A nanobody against a Burkholderiales thiol-disulfide isomerase/thioredoxin

A surface that mixes exposed hydrophobic side chains, a positive charge and stretches of strand backbone poses an awkward chemical problem: a binder must cover the nonpolar parts while replacing the water it strips from the polar ones. Here that surface belonged to a thiol-disulfide isomerase/thioredoxin from Burkholderiales, possibly one domain of a larger protein, and the binder was a 116-residue nanobody. All structures and effects on binding below were predicted by computer, not measured in a laboratory.

Target sequence: MPASEPLLIACLCAAWCGTCREYEPLFDSLRSEHPGARFAWVDIEDNDEVLGPIDVENFPTLLIARGDTPLFFGTVMPHLQTLARLVQSAVDGNLPGVREAGLEGMPARIRALPSDGL

Starting nanobody: QVQLQESGGGLVQPGGSLRLSCAASGDTSSIFMVGWYRQSPGKQRELVATIDFGGYADHVYSVKGRFTISRENAKNAWYLQMNSLKPEDTGVYYCHALTQRGRNSWGQGTQVTVSS

In silico complex, binder last:
Amino acid sequence: MPASEPLLIACLCAAWCGTCREYEPLFDSLRSEHPGARFAWVDIEDNDEVLGPIDVENFPTLLIARGDTPLFFGTVMPHLQTLARLVQSAVDGNLPGVREAGLEGMPARIRALPSDGL
Amino acid sequence: QVQLQESGGGLVQPGGSLRLSCAASGDTSSIFMVGWYRQSPGKQRELVATIDFGGYADHVYSVKGRFTISRENAKNAWYLQMNSLKPEDTGVYYCHALTQRGRNSWGQGTQVTVSS
Repeated sequence: MPASEPLLIACLCAAWCGTCREYEPLFDSLRSEHPGARFAWVDIEDNDEVLGPIDVENFPTLLIARGDTPLFFGTVMPHLQTLARLVQSAVDGNLPGVREAGLEGMPARIRALPSDGL
Repeated sequence: QVQLQESGGGLVQPGGSLRLSCAASGDTSSIFMVGWYRQSPGKQRELVATIDFGGYADHVYSVKGRFTISRENAKNAWYLQMNSLKPEDTGVYYCHALTQRGRNSWGQGTQVTVSS
């Protein structure tokens, strides 16, 4: 499948969130399996500008996007098999996308952050 | 929104079998993945098995070879076939659905008791 735009997998977290710690090793595993994708760990207390008009009600919240197009936005159970299937479905083009007002700018704002956050 | 209803739990002797059912209603076309979880007395709820919208099934190590998750071709129903049951399989079994829009739904649970 020809690559048209890069895949972004971003975890929106806060440093005080204990559940985020459960997600971190899962991200490390998935990053090694998907080297063509950008995995971003975003502390939104340090980078609240990425949210724009979006209100994140729960941490961790996962954003998946291809280019600037959101494919998934929500909370996922912290199990590798669940996250792996979700990421692979995004790679395969099998996620239908998410239409929510205000979400469309979030991928670009996250990509503008320093990449050393992962 | 997705609503889930489990059934098929009960009391069974060690070595026996049960088949759990999960019926979904509401916005079922949005379901990305269904999972079975269980909660044993005094323990946290734990994952047992998942199956995604394409039929890809996966089972945790402790039940692999004994339990099989499946989906009915008519859709809106999922099953957990449990064979070679052990006392440590005792617990409340929950059906869980993750939608393509990132929403999580849980059933009320069905009790499975494996008597020693």

Numbering runs sequentially along each chain rather than by an antibody scheme. In the starting model, CDR1 and CDR2 faced the target helix bearing Gln81, Thr82 and Arg85. CDR3 lay by the target strand around Phe72, and framework residues covered target Met77 and His79. Every substitution was in the binder, and each mutant was made from and compared with the incumbent, the best design so far.

The first mutant combined p.Tyr56Phe and p.Asp58Lys in CDR2, where Tyr56 rested on target Arg85 and Asp58 on target Gln81. After these substitutions, the binder was predicted to bind more loosely, and they were dropped. Both new residues kept those contacts, and Lys58 added a backbone hydrogen bond to Gln81. A positive charge near the arginine may have been unfavorable, though the missing hydroxyl could also have mattered.

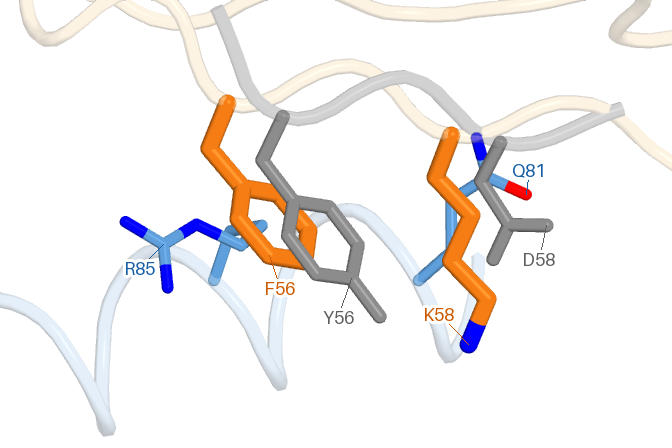
Binder p.Tyr56Phe and p.Asp58Lys with target Gln81 and Arg85, showing old side chains in gray, new ones in orange and target residues in blue. Only one of the repeated predictions is pictured each time, with dashes for its possible hydrogen bonds; only those that persist from model to model count as bonds in the text.

In CDR3, p.Leu98Trp replaced a leucine nestled against target Phe72 and Val76. In the prediction, this rendered the binder far less sticky toward the target. No reliable binding arrangement emerged, perhaps because a rigid indole could not fit where the leucine had.

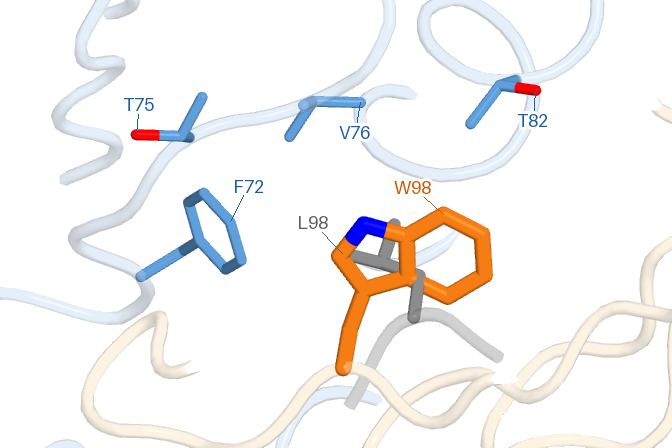
Binder p.Leu98Trp with target Phe72, Thr75, Val76 and Thr82.

Next, p.Arg103Gly removed a CDR3 side chain that had no consistent contact with the target. The model suggested that this enhanced recognition, and the mutant became the incumbent. Gly103 made no lasting contact either, so the contacts offered no explanation. Greater loop freedom or the loss of a positive charge might have helped.

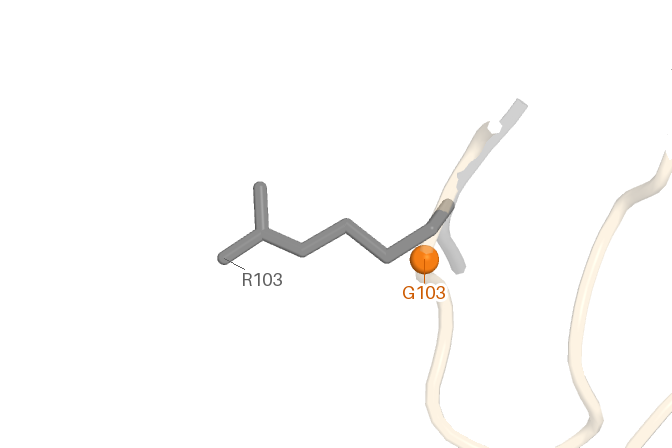
Binder p.Arg103Gly, with no target residue close enough to draw.

The pair p.Asp52Tyr and p.Thr99Ile altered a CDR2 aspartate salt-bridged to target Arg85 and a CDR3 threonine that grazed target Phe72. Afterward, the binder was expected to bind far more loosely. The model could not place it with confidence. Losing the charge pair was a plausible cause, but the two effects could not be separated.

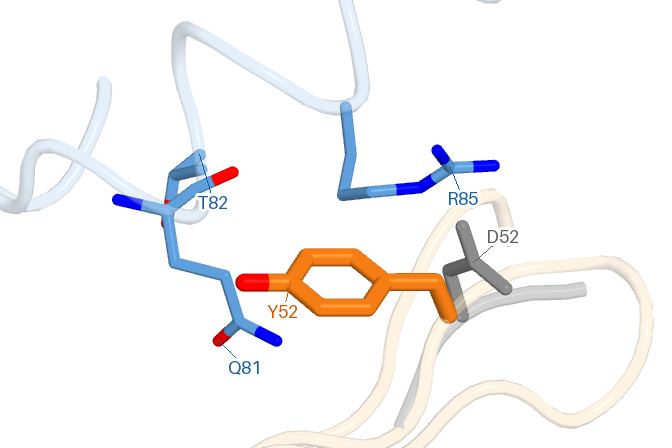
Binder p.Asp52Tyr, superposed on the earlier design's pose, with target Gln81, Thr82 and Arg85.

With p.Ala57Leu, the change fell on a CDR2 residue lacking any persistent target contact. This made the modelled binder much less sticky. Leu57 found no stable partner either, leaving the cause uncertain; its bulk may have disturbed the neighboring residues that did meet the target.

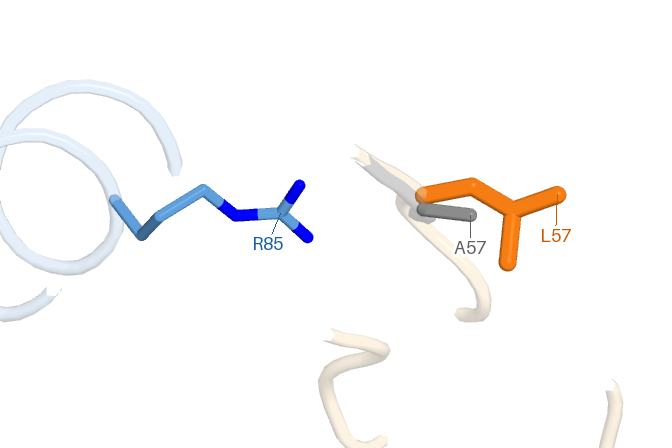
Binder p.Ala57Leu near target Arg85, with the old binder superposed on the new pose.

The substitution p.Thr99Ser took a methyl group from the threonine at the edge of target Phe72. The model indicated that this hindered recognition. Ser99 still only brushed the ring, while binder Phe53 gained contact with target Leu95 and binder Gln100 hydrogen-bonded to the backbone of target Leu71 and Pro96. These additions did not account for the decline, which may have reflected a role for threonine in shaping the loop.

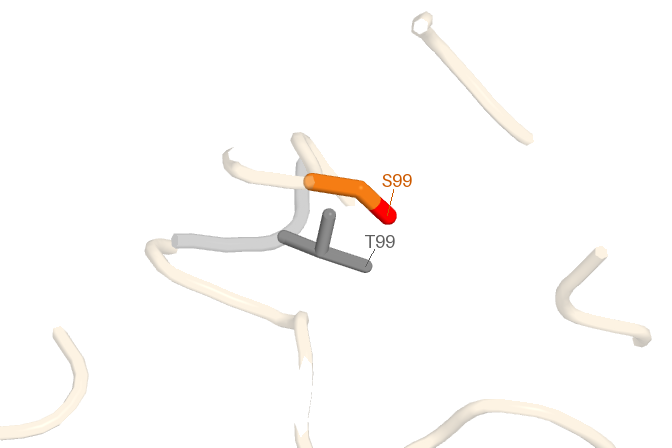
Binder p.Thr99Ser, with no target residue within drawing range.

Another mutant joined p.Leu98Ile with p.Asn104Leu. In the incumbent, Leu98 lay against target Phe72 and Asn104 hydrogen-bonded to the backbone of target Thr75. After the change, predicted binding was far weaker. No dependable pose was found. A leucine side chain cannot supply that hydrogen bond, and isoleucine branches closer to the backbone, so either could have spoiled the fit.

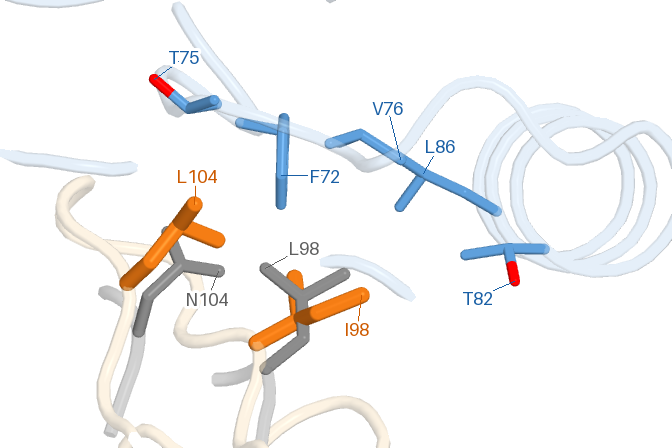
Binder p.Leu98Ile and p.Asn104Leu with target Phe72, Thr75, Val76, Thr82 and Leu86.

On its own, p.Leu98His put an imidazole in place of the leucine touching target Phe72. In the calculation, this left the binder far less sticky. The complex was again poorly defined. Together with the tryptophan result, this suggested that the hydrophobic patch suited leucine's shape and nonpolar character better than either ring.

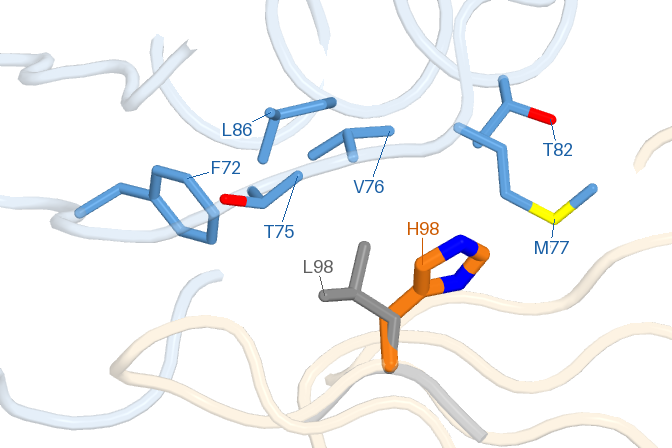
Binder p.Leu98His with target Phe72, Val76, Met77 and Leu86.

Then came p.Asp52Asn with p.Gly102Glu, changing the salt-bridge partner of target Arg85 and a CDR3 glycine that skimmed the target strand from Phe72 to Thr75. The model suggested that the pair severely hindered recognition. It produced no trustworthy pose. Asparagine kept the aspartate's size without its charge, while glutamate may have crowded the strand, and either might have sufficed.

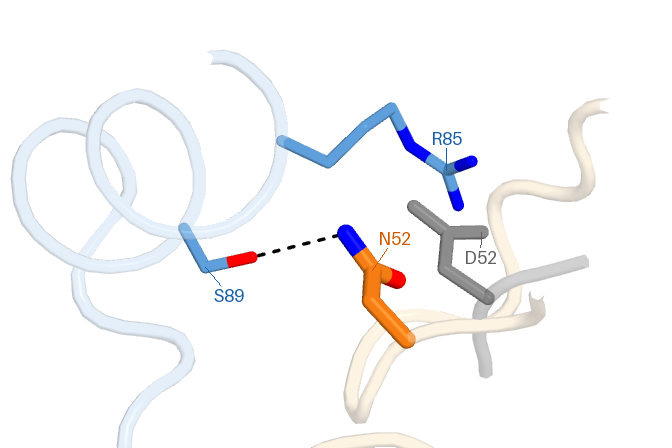
Binder p.Asp52Asn with target Arg85 and Ser89.

In CDR1, p.Met33Glu exchanged a methionine lying against target Thr82 and Arg85 for an acid. After this substitution, the binder was predicted to bind more tightly, and it became the incumbent. Glu33 stayed against Thr82, hydrogen-bonded to it and formed a salt bridge with Arg85. Around that arginine, binder Thr50 gained a hydrogen bond, Asp52 added packing, and Tyr56 traded packing for a backbone hydrogen bond. Glutamate probably preserved methionine's reach while complementing the polar groups at the end of it.

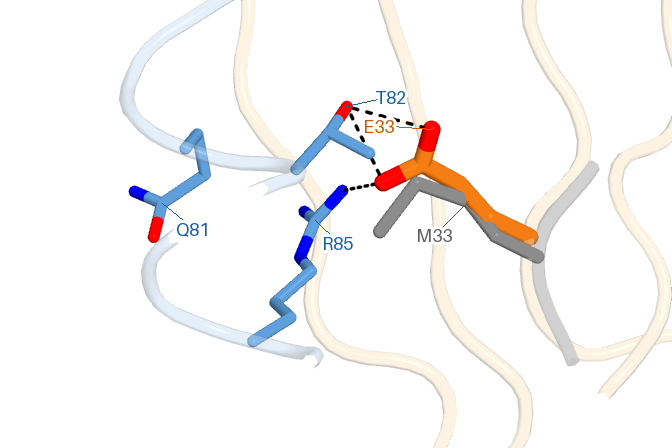
Binder p.Met33Glu with target Gln81, Thr82 and Arg85.

The substitution p.Thr99Leu revisited the threonine on the fringe of target Phe72. It rendered the binder less sticky in the model. Leu99 came no closer to real packing, and a backbone-to-backbone hydrogen bond between binder Arg101 and target Phe73 disappeared. Since serine had also fared worse, threonine's branching may have helped hold CDR3 in shape.

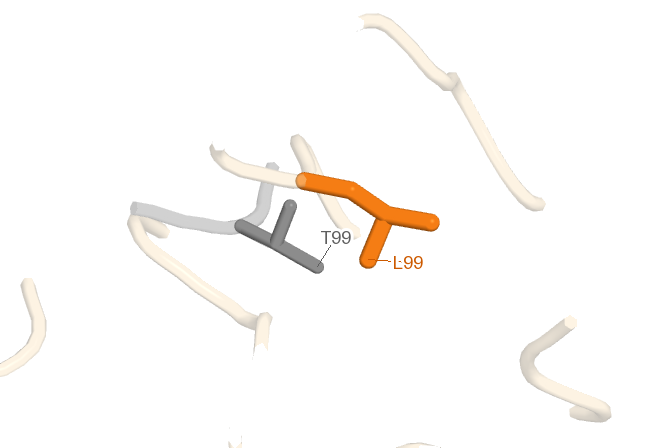
Binder p.Thr99Leu, with no target residue near enough to show.

Next was p.Ala57Thr, at an alanine that now lightly touched target Arg85. The model suggested that it left recognition about the same, and it was not retained. Thr57 made a backbone hydrogen bond to target Gln81, and binder Tyr56 packed on Arg85 again. However, the arginine lost its salt bridge to binder Glu33 and its hydrogen bonds to binder Thr50 and Tyr56, so gains and losses may have cancelled.

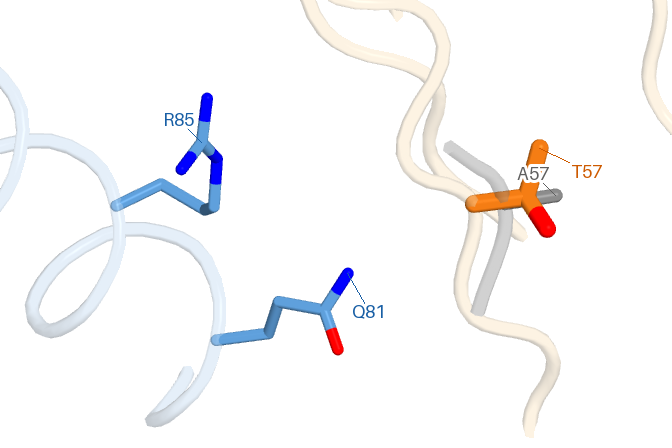
Binder p.Ala57Thr with target Gln81 and Arg85.

In CDR3, p.Gln100Ala shortened a side chain resting on target Pro96. Afterward, the binder was expected to bind much as before, and the incumbent stayed. Ala100 still reached the proline, implying that the glutamine's amide contributed little.

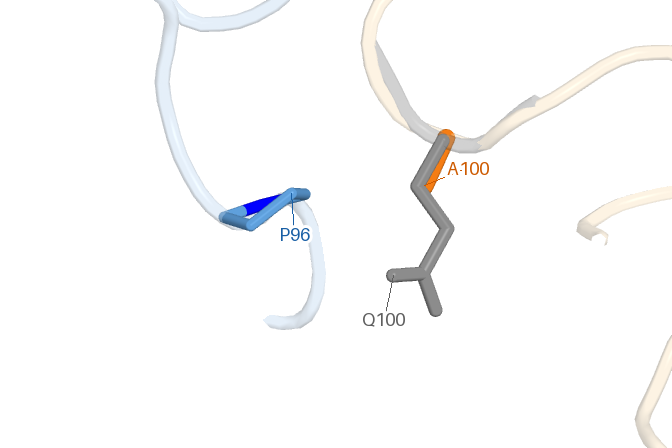
Binder p.Gln100Ala with target Pro96.

The single substitution p.Gly102Leu added a side chain to the glycine skirting target Phe72 through Thr75. In the prediction, this made the binder far less sticky. The pose shifted, with Leu102 contacting target Thr61, Phe73 and Glu100. Other new contacts appeared, but binder Arg101 lost both its backbone bond to target Phe73 and its packing on target Val98, and binder Tyr56 lost its bond to target Arg85. Glycine had probably allowed a close approach to the strand that leucine obstructed.

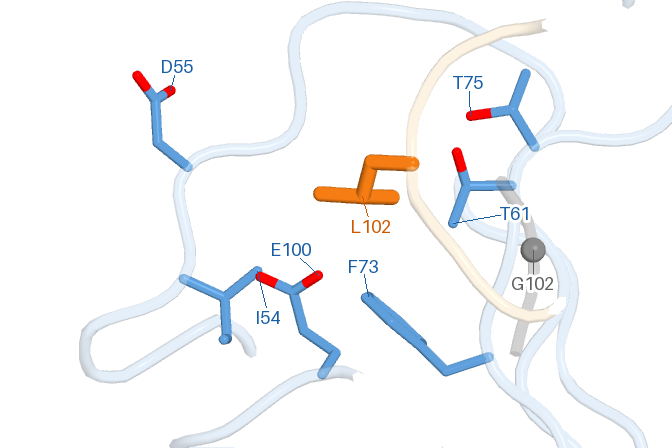
Binder p.Gly102Leu with target Thr61, Phe73, Thr75 and Glu100, the old binder superposed on the new pose.

In CDR2, p.Thr50Asp came with p.Phe53Val. Thr50 had hydrogen-bonded to target Arg85, while Phe53 made only glancing contact with target Ser89. The model suggested that the pair enhanced recognition, and both passed into the new incumbent. Asp50 formed a salt bridge with Arg85 and both packed against and hydrogen-bonded to target Gln81. Val53 had no regular contact, and binder His96 now met target Met77. The added carboxylate was an appealing explanation, but neither substitution was tested alone.

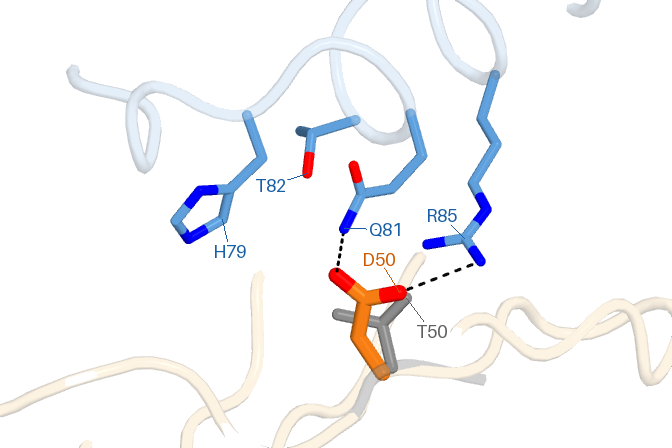
Binder p.Thr50Asp with target His79, Gln81, Thr82 and Arg85.

Another mutant paired p.Asp52Tyr with p.Arg101Leu. Asp52 lay against target Arg85 in a salt bridge, and Arg101 bonded backbone to backbone with target Phe73 while touching target Val98. After these substitutions, predicted binding was looser. Tyr52 packed on Arg85 and hydrogen-bonded to target Ser89, and Leu101 touched target Val98 and Glu100. Despite gains elsewhere, the salt bridge, the strand bond and binder Asp50's hold on target Gln81 were gone, any of which could have mattered. The newly added acids may explain why a pose survived with Tyr52 this time.

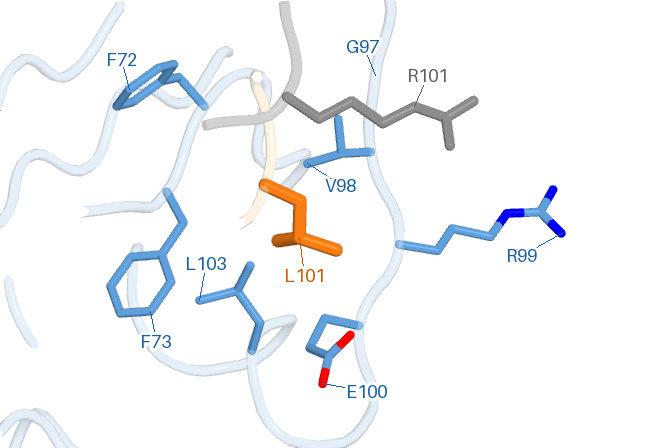
Binder p.Arg101Leu with target Phe72, Phe73, Val98 and Glu100.

The substitution p.Ile51Leu swapped isomers at a CDR2 position in marginal contact with target Arg85. It left the modelled binder about as sticky as before and was not kept. Leu51 was equally peripheral, consistent with a side chain that mostly served the nanobody's own fold.

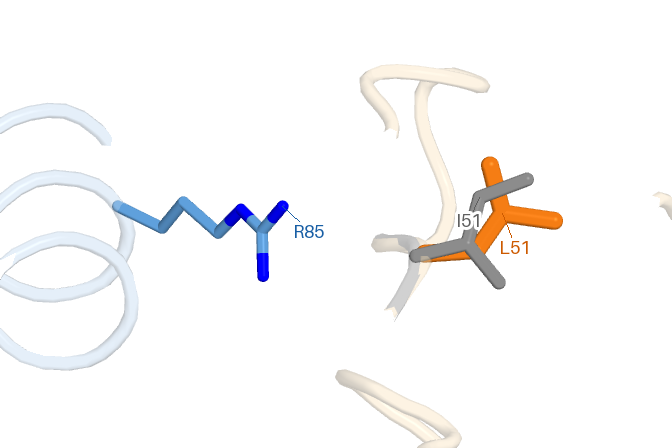
Binder p.Ile51Leu with target Arg85.

The pair p.Phe32Tyr and p.Asp52Glu changed the CDR1 ring covering target Arg85, Leu86 and Ser89, and the aspartate salt-bridged to that arginine. The model suggested that this greatly hindered recognition. No convincing pose remained. Both changes were chemically conservative, but the added hydroxyl or the longer acid may have exceeded the available room.

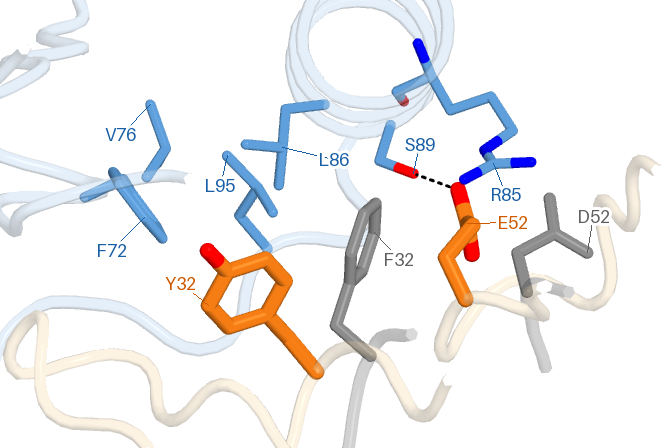
Binder p.Phe32Tyr and p.Asp52Glu with target Phe72, Arg85, Leu86 and Ser89.

In p.Glu33Asp with p.Leu98Ile, the changes fell on the glutamate engaging target Thr82 and Arg85 and the leucine against target Phe72. Afterward, the binder was predicted to bind far more loosely. Its placement became uncertain. Aspartate may have been too short to serve both partners, but isoleucine had already appeared in another poorly placed mutant and could have been responsible.

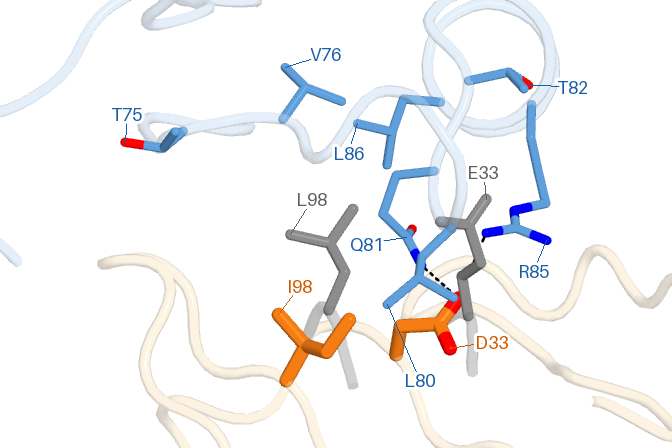
Binder p.Glu33Asp and p.Leu98Ile with target Val76, Thr82, Arg85 and Leu86.

The best design overall carried p.Met33Glu, p.Thr50Asp, p.Phe53Val and p.Arg103Gly. It was predicted to bind far better than the starting nanobody, with a confidently modelled interface.

Final nanobody: QVQLQESGGGLVQPGGSLRLSCAASGDTSSIFEVGWYRQSPGKQRELVADIDVGGYADHVYSVKGRFTISRENAKNAWYLQMNSLKPEDTGVYYCHALTQRGGNSWGQGTQVTVSS

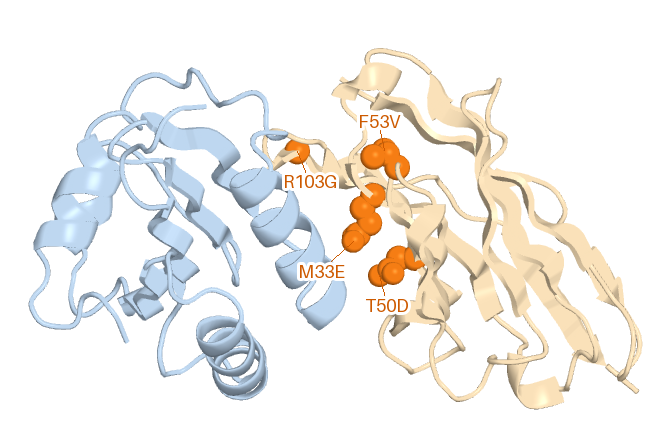
The final complex, with the target pale blue, the binder pale orange and side chains differing from the start as orange spheres.

The predictions favored a binder that surrounded target Arg85 with carboxylates. Binder Glu33, Asp50, Asp52 and Asp58 all formed salt bridges to it in the final model, with Glu33 also hydrogen-bonding to target Thr82 and Asp50 to target Gln81. Every mutant that removed or resized one of these acids fared worse, although each carried a second substitution.

Beside this polar center, the favored design kept closely fitted nonpolar side chains: binder Phe32 on the helix and Leu98 on target Phe72. Binder Tyr37, Leu47, His96 and Trp106 covered target Met77 and His79, though none was varied. Along the target strand, the predictions favored Thr99 and Gly102 in CDR3, with the Arg101 backbone and Asn104 hydrogen-bonding to target Phe73 and Thr75. Glycine was preferred to arginine at binder position 103, and positions 51 and 100 tolerated the changes tried. The clearest things to avoid were tryptophan or histidine at binder position 98, leucine at 57 or 102, and new contacts gained at the expense of the arginine network or the strand hydrogen bonds.